Mutating a minibinder against a discoidin domain-containing protein

The target is a discoidin domain-containing protein from Euteleosteomorpha, possibly just one domain of it.

Target sequence: MEEGLGQLTDGTWGLDDFLHSHVYGVWPGYDYVGWTNESFPKGYVEMTFEFDRVRNFTSMKVHCNNMFSRGVRMFRQASCYFRTSELDWESQPVSLRLPVDRVSQRARFITVPLGDRMASAIKCRFAFNEVWMMISEVAFQSGET

The site spans several strands and neighbouring loops and helices, mixing hydrophobic and charged side chains. The binder has 63 residues.

Starting binder: MSDPRVVSLRYDGAGQPAVIFRDGQMRLVLLDSDDRVLYEEYLSSLEEAEAAVRRARRRFRRR

Predicted complex (target, then binder):
């Protein structure tokens, strides 16, 4: 099993309460990767996903925690850059800015529309909004193969 | 056919800590750019995370 960030693409996502520590063993599956804003001077985490072939991407769905009582918020903005094979990154990203949700602390999927952009690799920047950013799954959808 | 398969993940946070929350465990990791674990430390609480980040950075920087 890949122990690094591979859990972000394994089809399993986390629960609302990633800190439900007093019920250990009730259900394994608090399955988040967390980053602190202080660790990233640029203000974002950047990941590059490479795919088995060129596809037209319709969306990216990101499972985010929003437990703001513990300093966790969803990303402020996601920006995705697209590349086909060995070419340079296209200059224009697709971006989604999120409003601040001060009401619900529940984890949820955020759909980032990707505009049917053609790519075999996607580079995504997730900008911090708070002390912590916690993501449990990043999933991509394509319209055609 | 409809599900794009990710074959590789690269990470621009090489040498920056991440915390893995899995199976009731909280694990601070340092990853290289190829998503390999260079260092790990188990945490007992979220409030230890910032101190643990600083410990990991000190250890990393000395090597």
């Amino acid at each position: 099993m890949e122990e690094g960030l591979g859990q972000l693409t394994d089809g399993t996502w986390g629960l609302d309460d990633f800190l439900h520590s007093h019920v250990y063993g009730v259900w394994p599956g608090y399955d988040y990767v967390g980053w602190t804003n202080e660790s990233f001077p640029k203000g974002y985490v950047e990941m590059t996903f490479e795919f088995d072939r060129v596809r037209n991407f319709t969306s990216m769905k990101v499972h985010c925690n929003n437990m703001f009582s513990r300093g966790v918020r969803m990303f402020r903005q996601a920006s995705c850059y697209f590349r086909t094979s060995e070419l340079d990154w296209e200059s224009q990203p697709v971006s989604l800015r999120l409003p601040v949700d001060r009401v619900s602390q529940r984890a949820r999927f955020i759909t980032v529309p990707l505009g049917d952009r053609m790519a075999s690799a996607i580079k995504c920047r997730f900008a911090f909004n708070e002390v912590w950013m916690m993501i449990s799954e990043v999933a991509f959808q394509s319209g055609e193969t | 056919m409809s599900d794009p398969r990710v074959v590789s993940l690269r990470y621009d946070g090489a040498g920056q800590p991440a915390v893995i929350f899995r199976d009731g465990q909280m694990r601070l990791v340092l990853l290289d750019s190829d998503d390999r674990v260079l260092y790990e430390e188990y945490l007992s609480s979220l409030e230890e995370a910032e101190a643990a980040v600083r410990r990991a950075r000190r250890r990393f920087r000395r090597r």

Every complex described here is a computed model, and every outcome is a prediction rather than a measurement. Each round mutates the running best, initially the starting binder.

1. Q: Binder E40, in the fourth strand, has no lasting contact with the target. What does E to R at position 40 do?

A: Predicted affinity holds level, and the mutation is not kept. R40 forms a salt bridge with target E3, but an ion pair competing with water may be worth little.

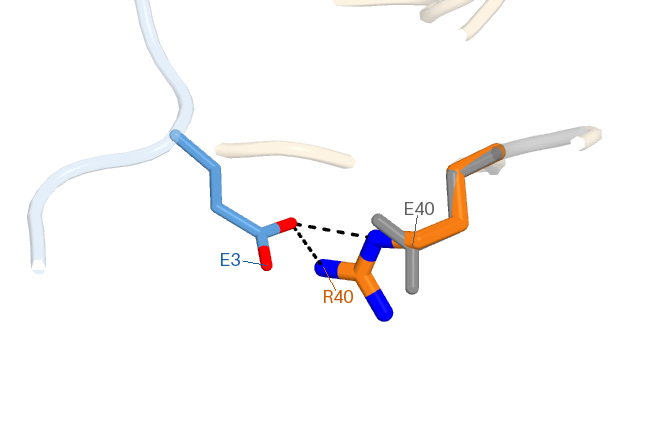
E to R at position 40 near target E3, with the old side chain gray, the new one orange and target residues blue. Only one of the repeated predictions is pictured each time, with dashes for its possible hydrogen bonds; a bond that most other predictions lack is treated as absent in the text.

2. Q: Binder L46, in the first helix, rests against target F18, L19, R70 and W132. How does L to F at position 46 fare?

A: Predicted affinity rises, making this the running best. F46 keeps those partners and also reaches target M134. The larger aromatic side chain probably fills this mostly hydrophobic patch more completely.

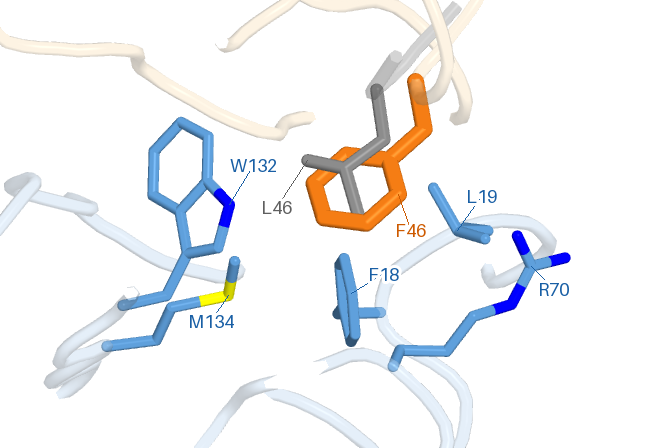
L to F at position 46, with target F18, L19, R70, W132 and M134.

3. Q: Binder loop residue Y11 touches target L5, W35 and V45, hydrogen bonding to W35. Binder F21, in the second strand, lies against target F18, Y32 and M134. What follows from Y to R at position 11 with F to E at position 21?

A: The design ranks far worse and is dropped. R11 retains only target L5. E21 hydrogen bonds to target S21, but loses packing against Y32 and M134 and sits near the negatively charged D31. Lost aromatic packing and charge repulsion are plausible causes, though neither mutation is tested alone.

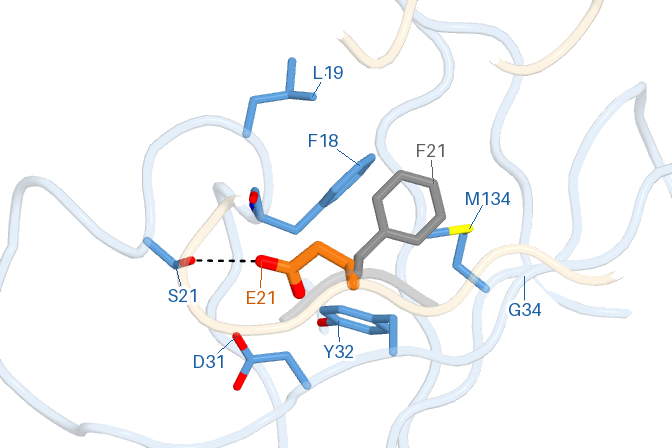
F to E at position 21, with target F18, S21, D31, Y32 and M134.

4. Q: Binder D3, in the opening loop, grazes target R55. What comes of D to S at position 3?

A: The predicted effect is neutral, so D3 stays. S3 merely brushes target F140, suggesting that neither side chain contributes much.

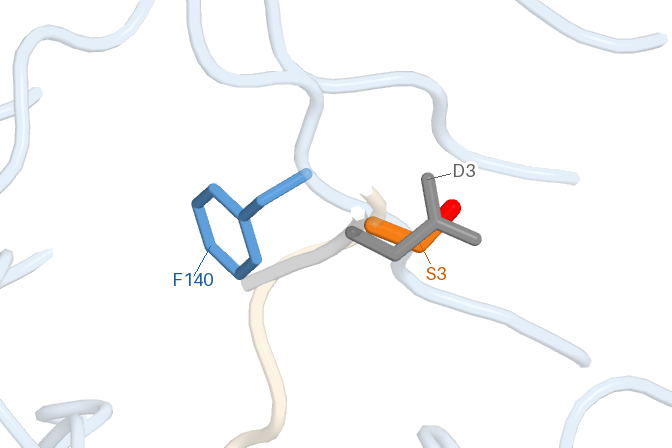
D to S at position 3, with target F140.

5. Q: Binder L31, in the third strand, contacts target G4 and L5. How does L to F at position 31 compare?

A: It ranks about the same and is set aside. F31 only skims target G4, so the extra bulk apparently finds no pocket to fill.

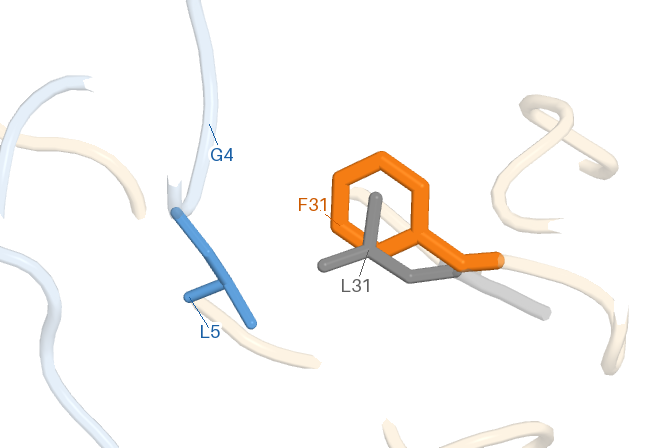
L to F at position 31, with target G4 and L5.

6. Q: Binder A18, in the second strand, lightly touches target V33, G34 and W35, while binder F46 covers the patch around target W132. What about A to I at position 18 with F to P at position 46?

A: Predicted affinity falls, and both are discarded. I18 leans on target W35, while P46 contacts target L19 and W27, giving up F18, R70, W132 and M134. Proline probably leaves the patch uncovered and may disturb the helix, but I18 could share responsibility.

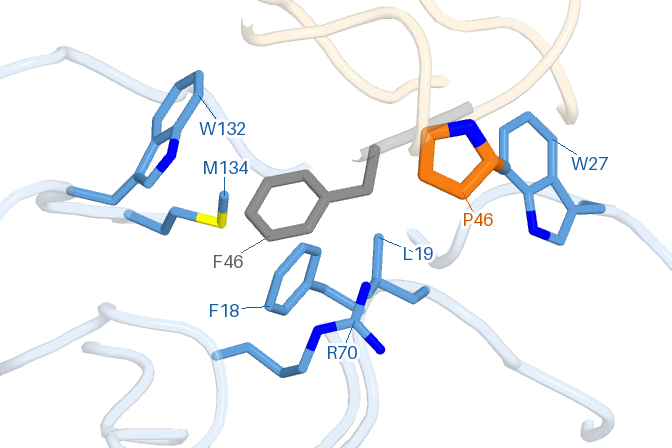
F to P at position 46, with target F18, L19, W27, R70, W132 and M134.

7. Q: Binder V7, in the first strand, touches target E50, F51 and D52, and binder loop residue D23 meets target P28. What happens with V to K at position 7 and D to Y at position 23?

A: The prediction is essentially unchanged, and neither is kept. K7 loses packing against target E50 but preserves the backbone hydrogen bond to it, while Y23 meets target W27. Pairing through the backbone may explain the tolerance at position 7.

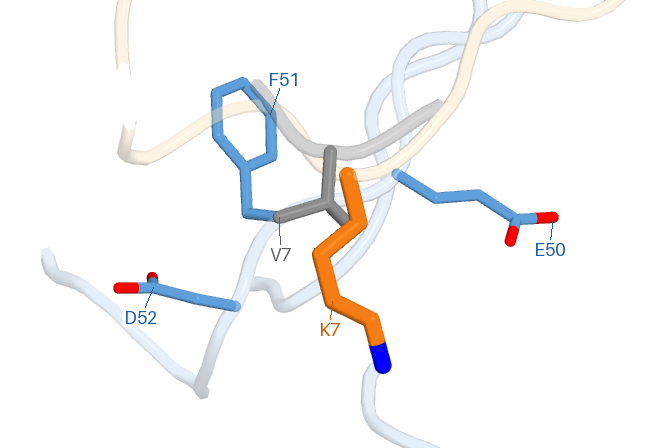
V to K at position 7, with target E50, F51 and D52.

8. Q: Binder R22, in the second strand, has glancing contacts with target E2, Q7, P28, Y30 and D31. Does R to N at position 22 matter?

A: It comes out level in the prediction, so R22 remains. N22 sits against target W27 and D31 and hydrogen bonds to D31, perhaps just replacing bonds to water.

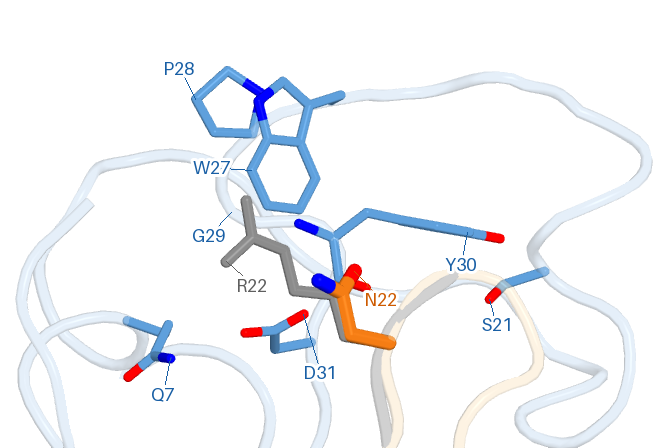
R to N at position 22, with target Q7, W27, P28, Y30 and D31.

9. Q: Binder L31 still lies against target G4 and L5. What does L to A at position 31 do?

A: Predicted affinity is about the same, and the running best stands. A31 makes no persistent target contact. With phenylalanine also tolerated, packing here seems dispensable.

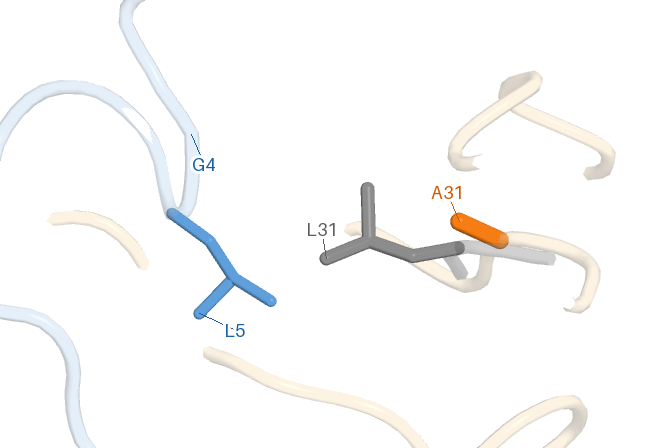
L to A at position 31, with target G4 and L5.

10. Q: Binder R22 loosely borders target E2, Q7, P28, Y30 and D31. How does R to G at position 22 turn out?

A: The ranking hardly moves, and glycine is not adopted. G22 only grazes target Y30 and D31, which suggests the arginine side chain adds little.

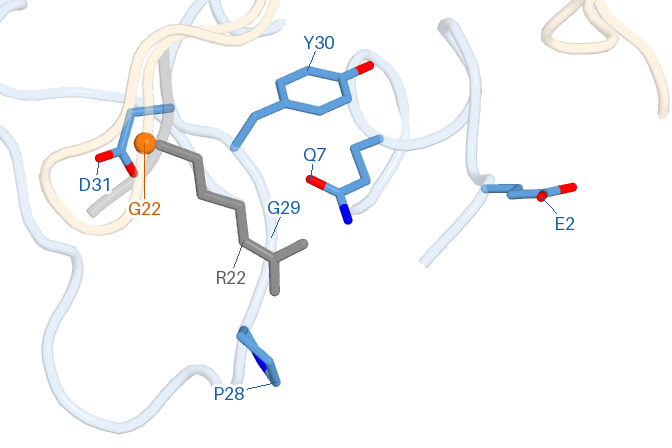
R to G at position 22, with target E2, Q7, P28, Y30 and D31.

11. Q: Binder S2, in the opening loop, brushes target R55 and S142. What is the effect of S to G at position 2?

A: The predicted effect is neutral, leaving S2 in place. The G2 backbone hydrogen bonds to target R55, a gain that glycine's flexibility might offset.

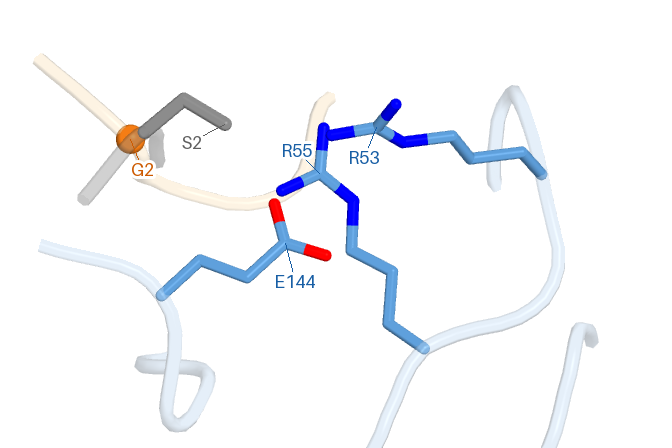
S to G at position 2, with target R53, R55 and E144.

12. Q: Binder Y11 meets target L5, W35 and V45, and binder F46 meets target F18, L19, R70, W132 and M134. How do Y to W at position 11 and F to W at position 46 fare together?

A: They come out behind in the prediction and are dropped. W11 adds target F40 and M47 but loses the hydrogen bond to W35, while W46 finds no new partners. Binder D12 also loses a hydrogen bond to target E46. The bulkier rings may strain the fit, though the cost cannot be assigned to either.

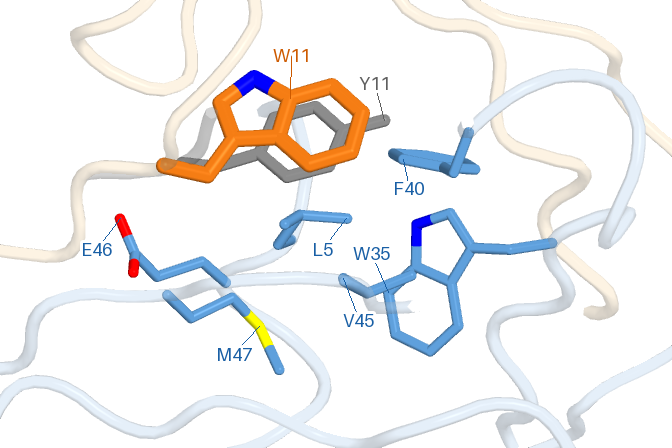
Y to W at position 11, with target L5, W35, F40, V45, E46 and M47.

13. Q: Binder M1, at the chain's tip, scarcely reaches target S142. What does M to L at position 1 bring?

A: Predicted affinity stays level, and M1 is retained. L1 rests on target G143, probably too peripheral a contact to matter.

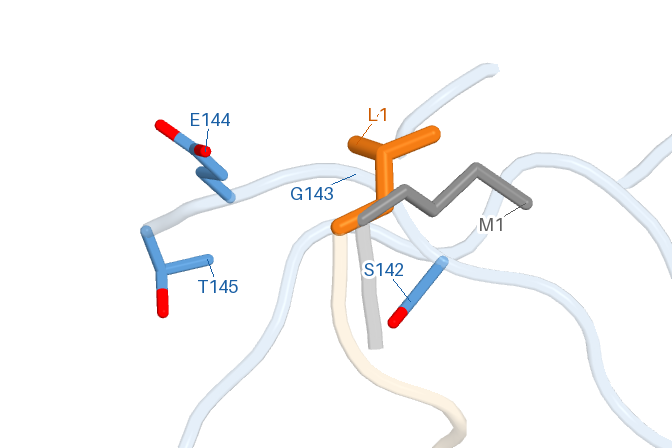
M to L at position 1, with target S142, G143, E144 and T145.

14. Q: Binder R22 skims target E2, Q7, P28, Y30 and D31. Where does R to H at position 22 rank?

A: It ranks alongside the running best and is not carried forward. H22 contacts target G29 and Y30 and hydrogen bonds to the G29 backbone. With arginine, asparagine, glycine and histidine all comparable, this position appears permissive.

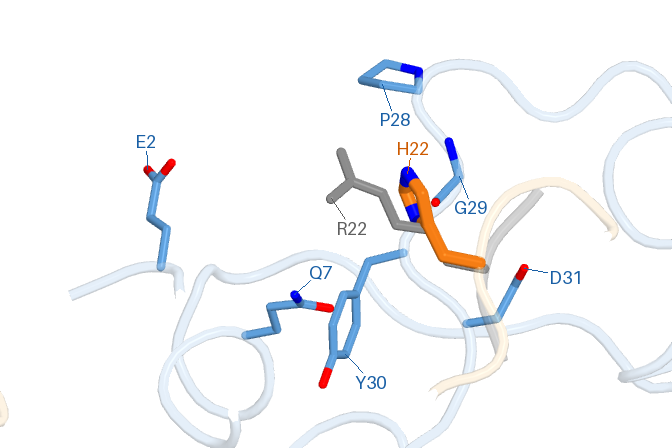
R to H at position 22, with target P28, G29, Y30 and D31.

15. Q: Binder R5, in the first strand, touches target D52 and pairs with its backbone. What results from R to V at position 5?

A: The prediction shows no real difference, so R5 stays. V5 makes the same contacts, which likely depend mainly on the backbone.

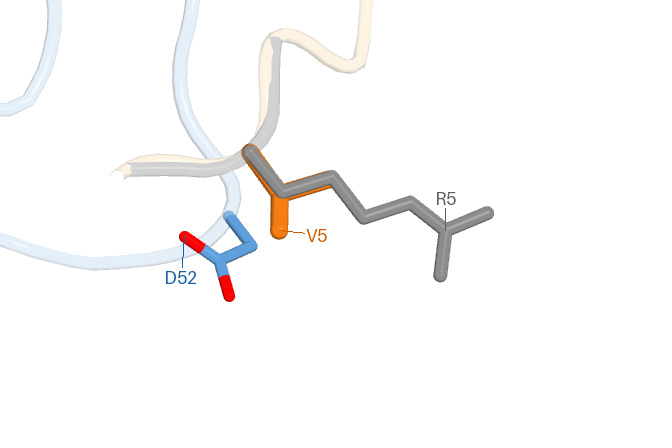
R to V at position 5, with target D52.

16. Q: Binder V7 and S8 both touch target E50 and pair with its backbone, and V7 also meets target F51 and D52. What happens with V to I at position 7 and S to R at position 8?

A: The pair comes out ahead in the prediction and becomes the running best. I7 settles against target L5 and F49, while R8 forms a salt bridge with target E50 and pairs with the T48 backbone. Binder S2 gains backbone pairing with target F140. The first strand appears to slide along the target, matching isoleucine to hydrophobic surface and arginine to an acid. The benefit could come from either mutation or both.

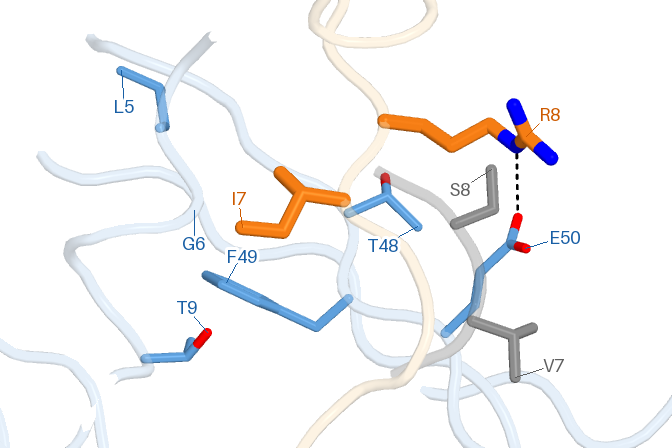
V to I at position 7 and S to R at position 8, with the old binder laid onto the new pose beside target L5, T48, F49 and E50.

The overall best is the round 16 design, carrying I7, R8 and F46. It ranks far better than the start, and its interface is predicted with confidence.

Final binder: MSDPRVIRLRYDGAGQPAVIFRDGQMRLVLLDSDDRVLYEEYLSSFEEAEAAVRRARRRFRRR

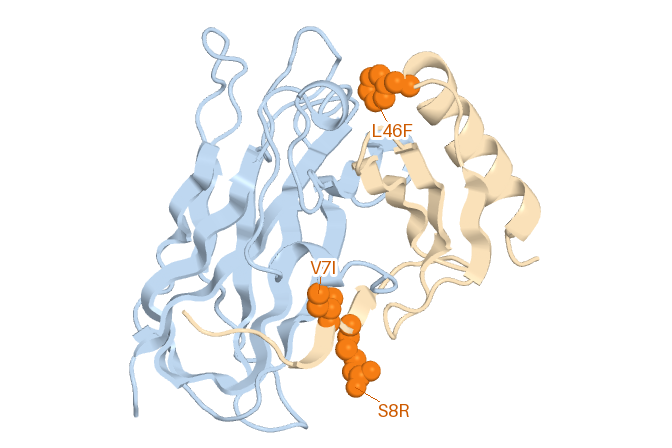
The final complex, with the target pale blue, the binder pale orange and side chains that differ from the start as orange spheres.

What does this target want from a binder? The predictions favor phenylalanine at binder position 46, sharing the patch of target F18, L19, W132 and M134 with binder F21. They also favor strands that pair with the target's backbone, with hydrophobic I7 against target L5 and F49 and positive R8 beside target E50, a combination tested only together.

They favor keeping binder Y11 and F21 over placing charges at both positions. They also argue against P46 combined with I18, and against tryptophan at both 11 and 46. The changes tried at binder positions 1, 2, 3, 5, 22, 23, 31 and 40 make little predicted difference, even when they add a hydrogen bond or salt bridge.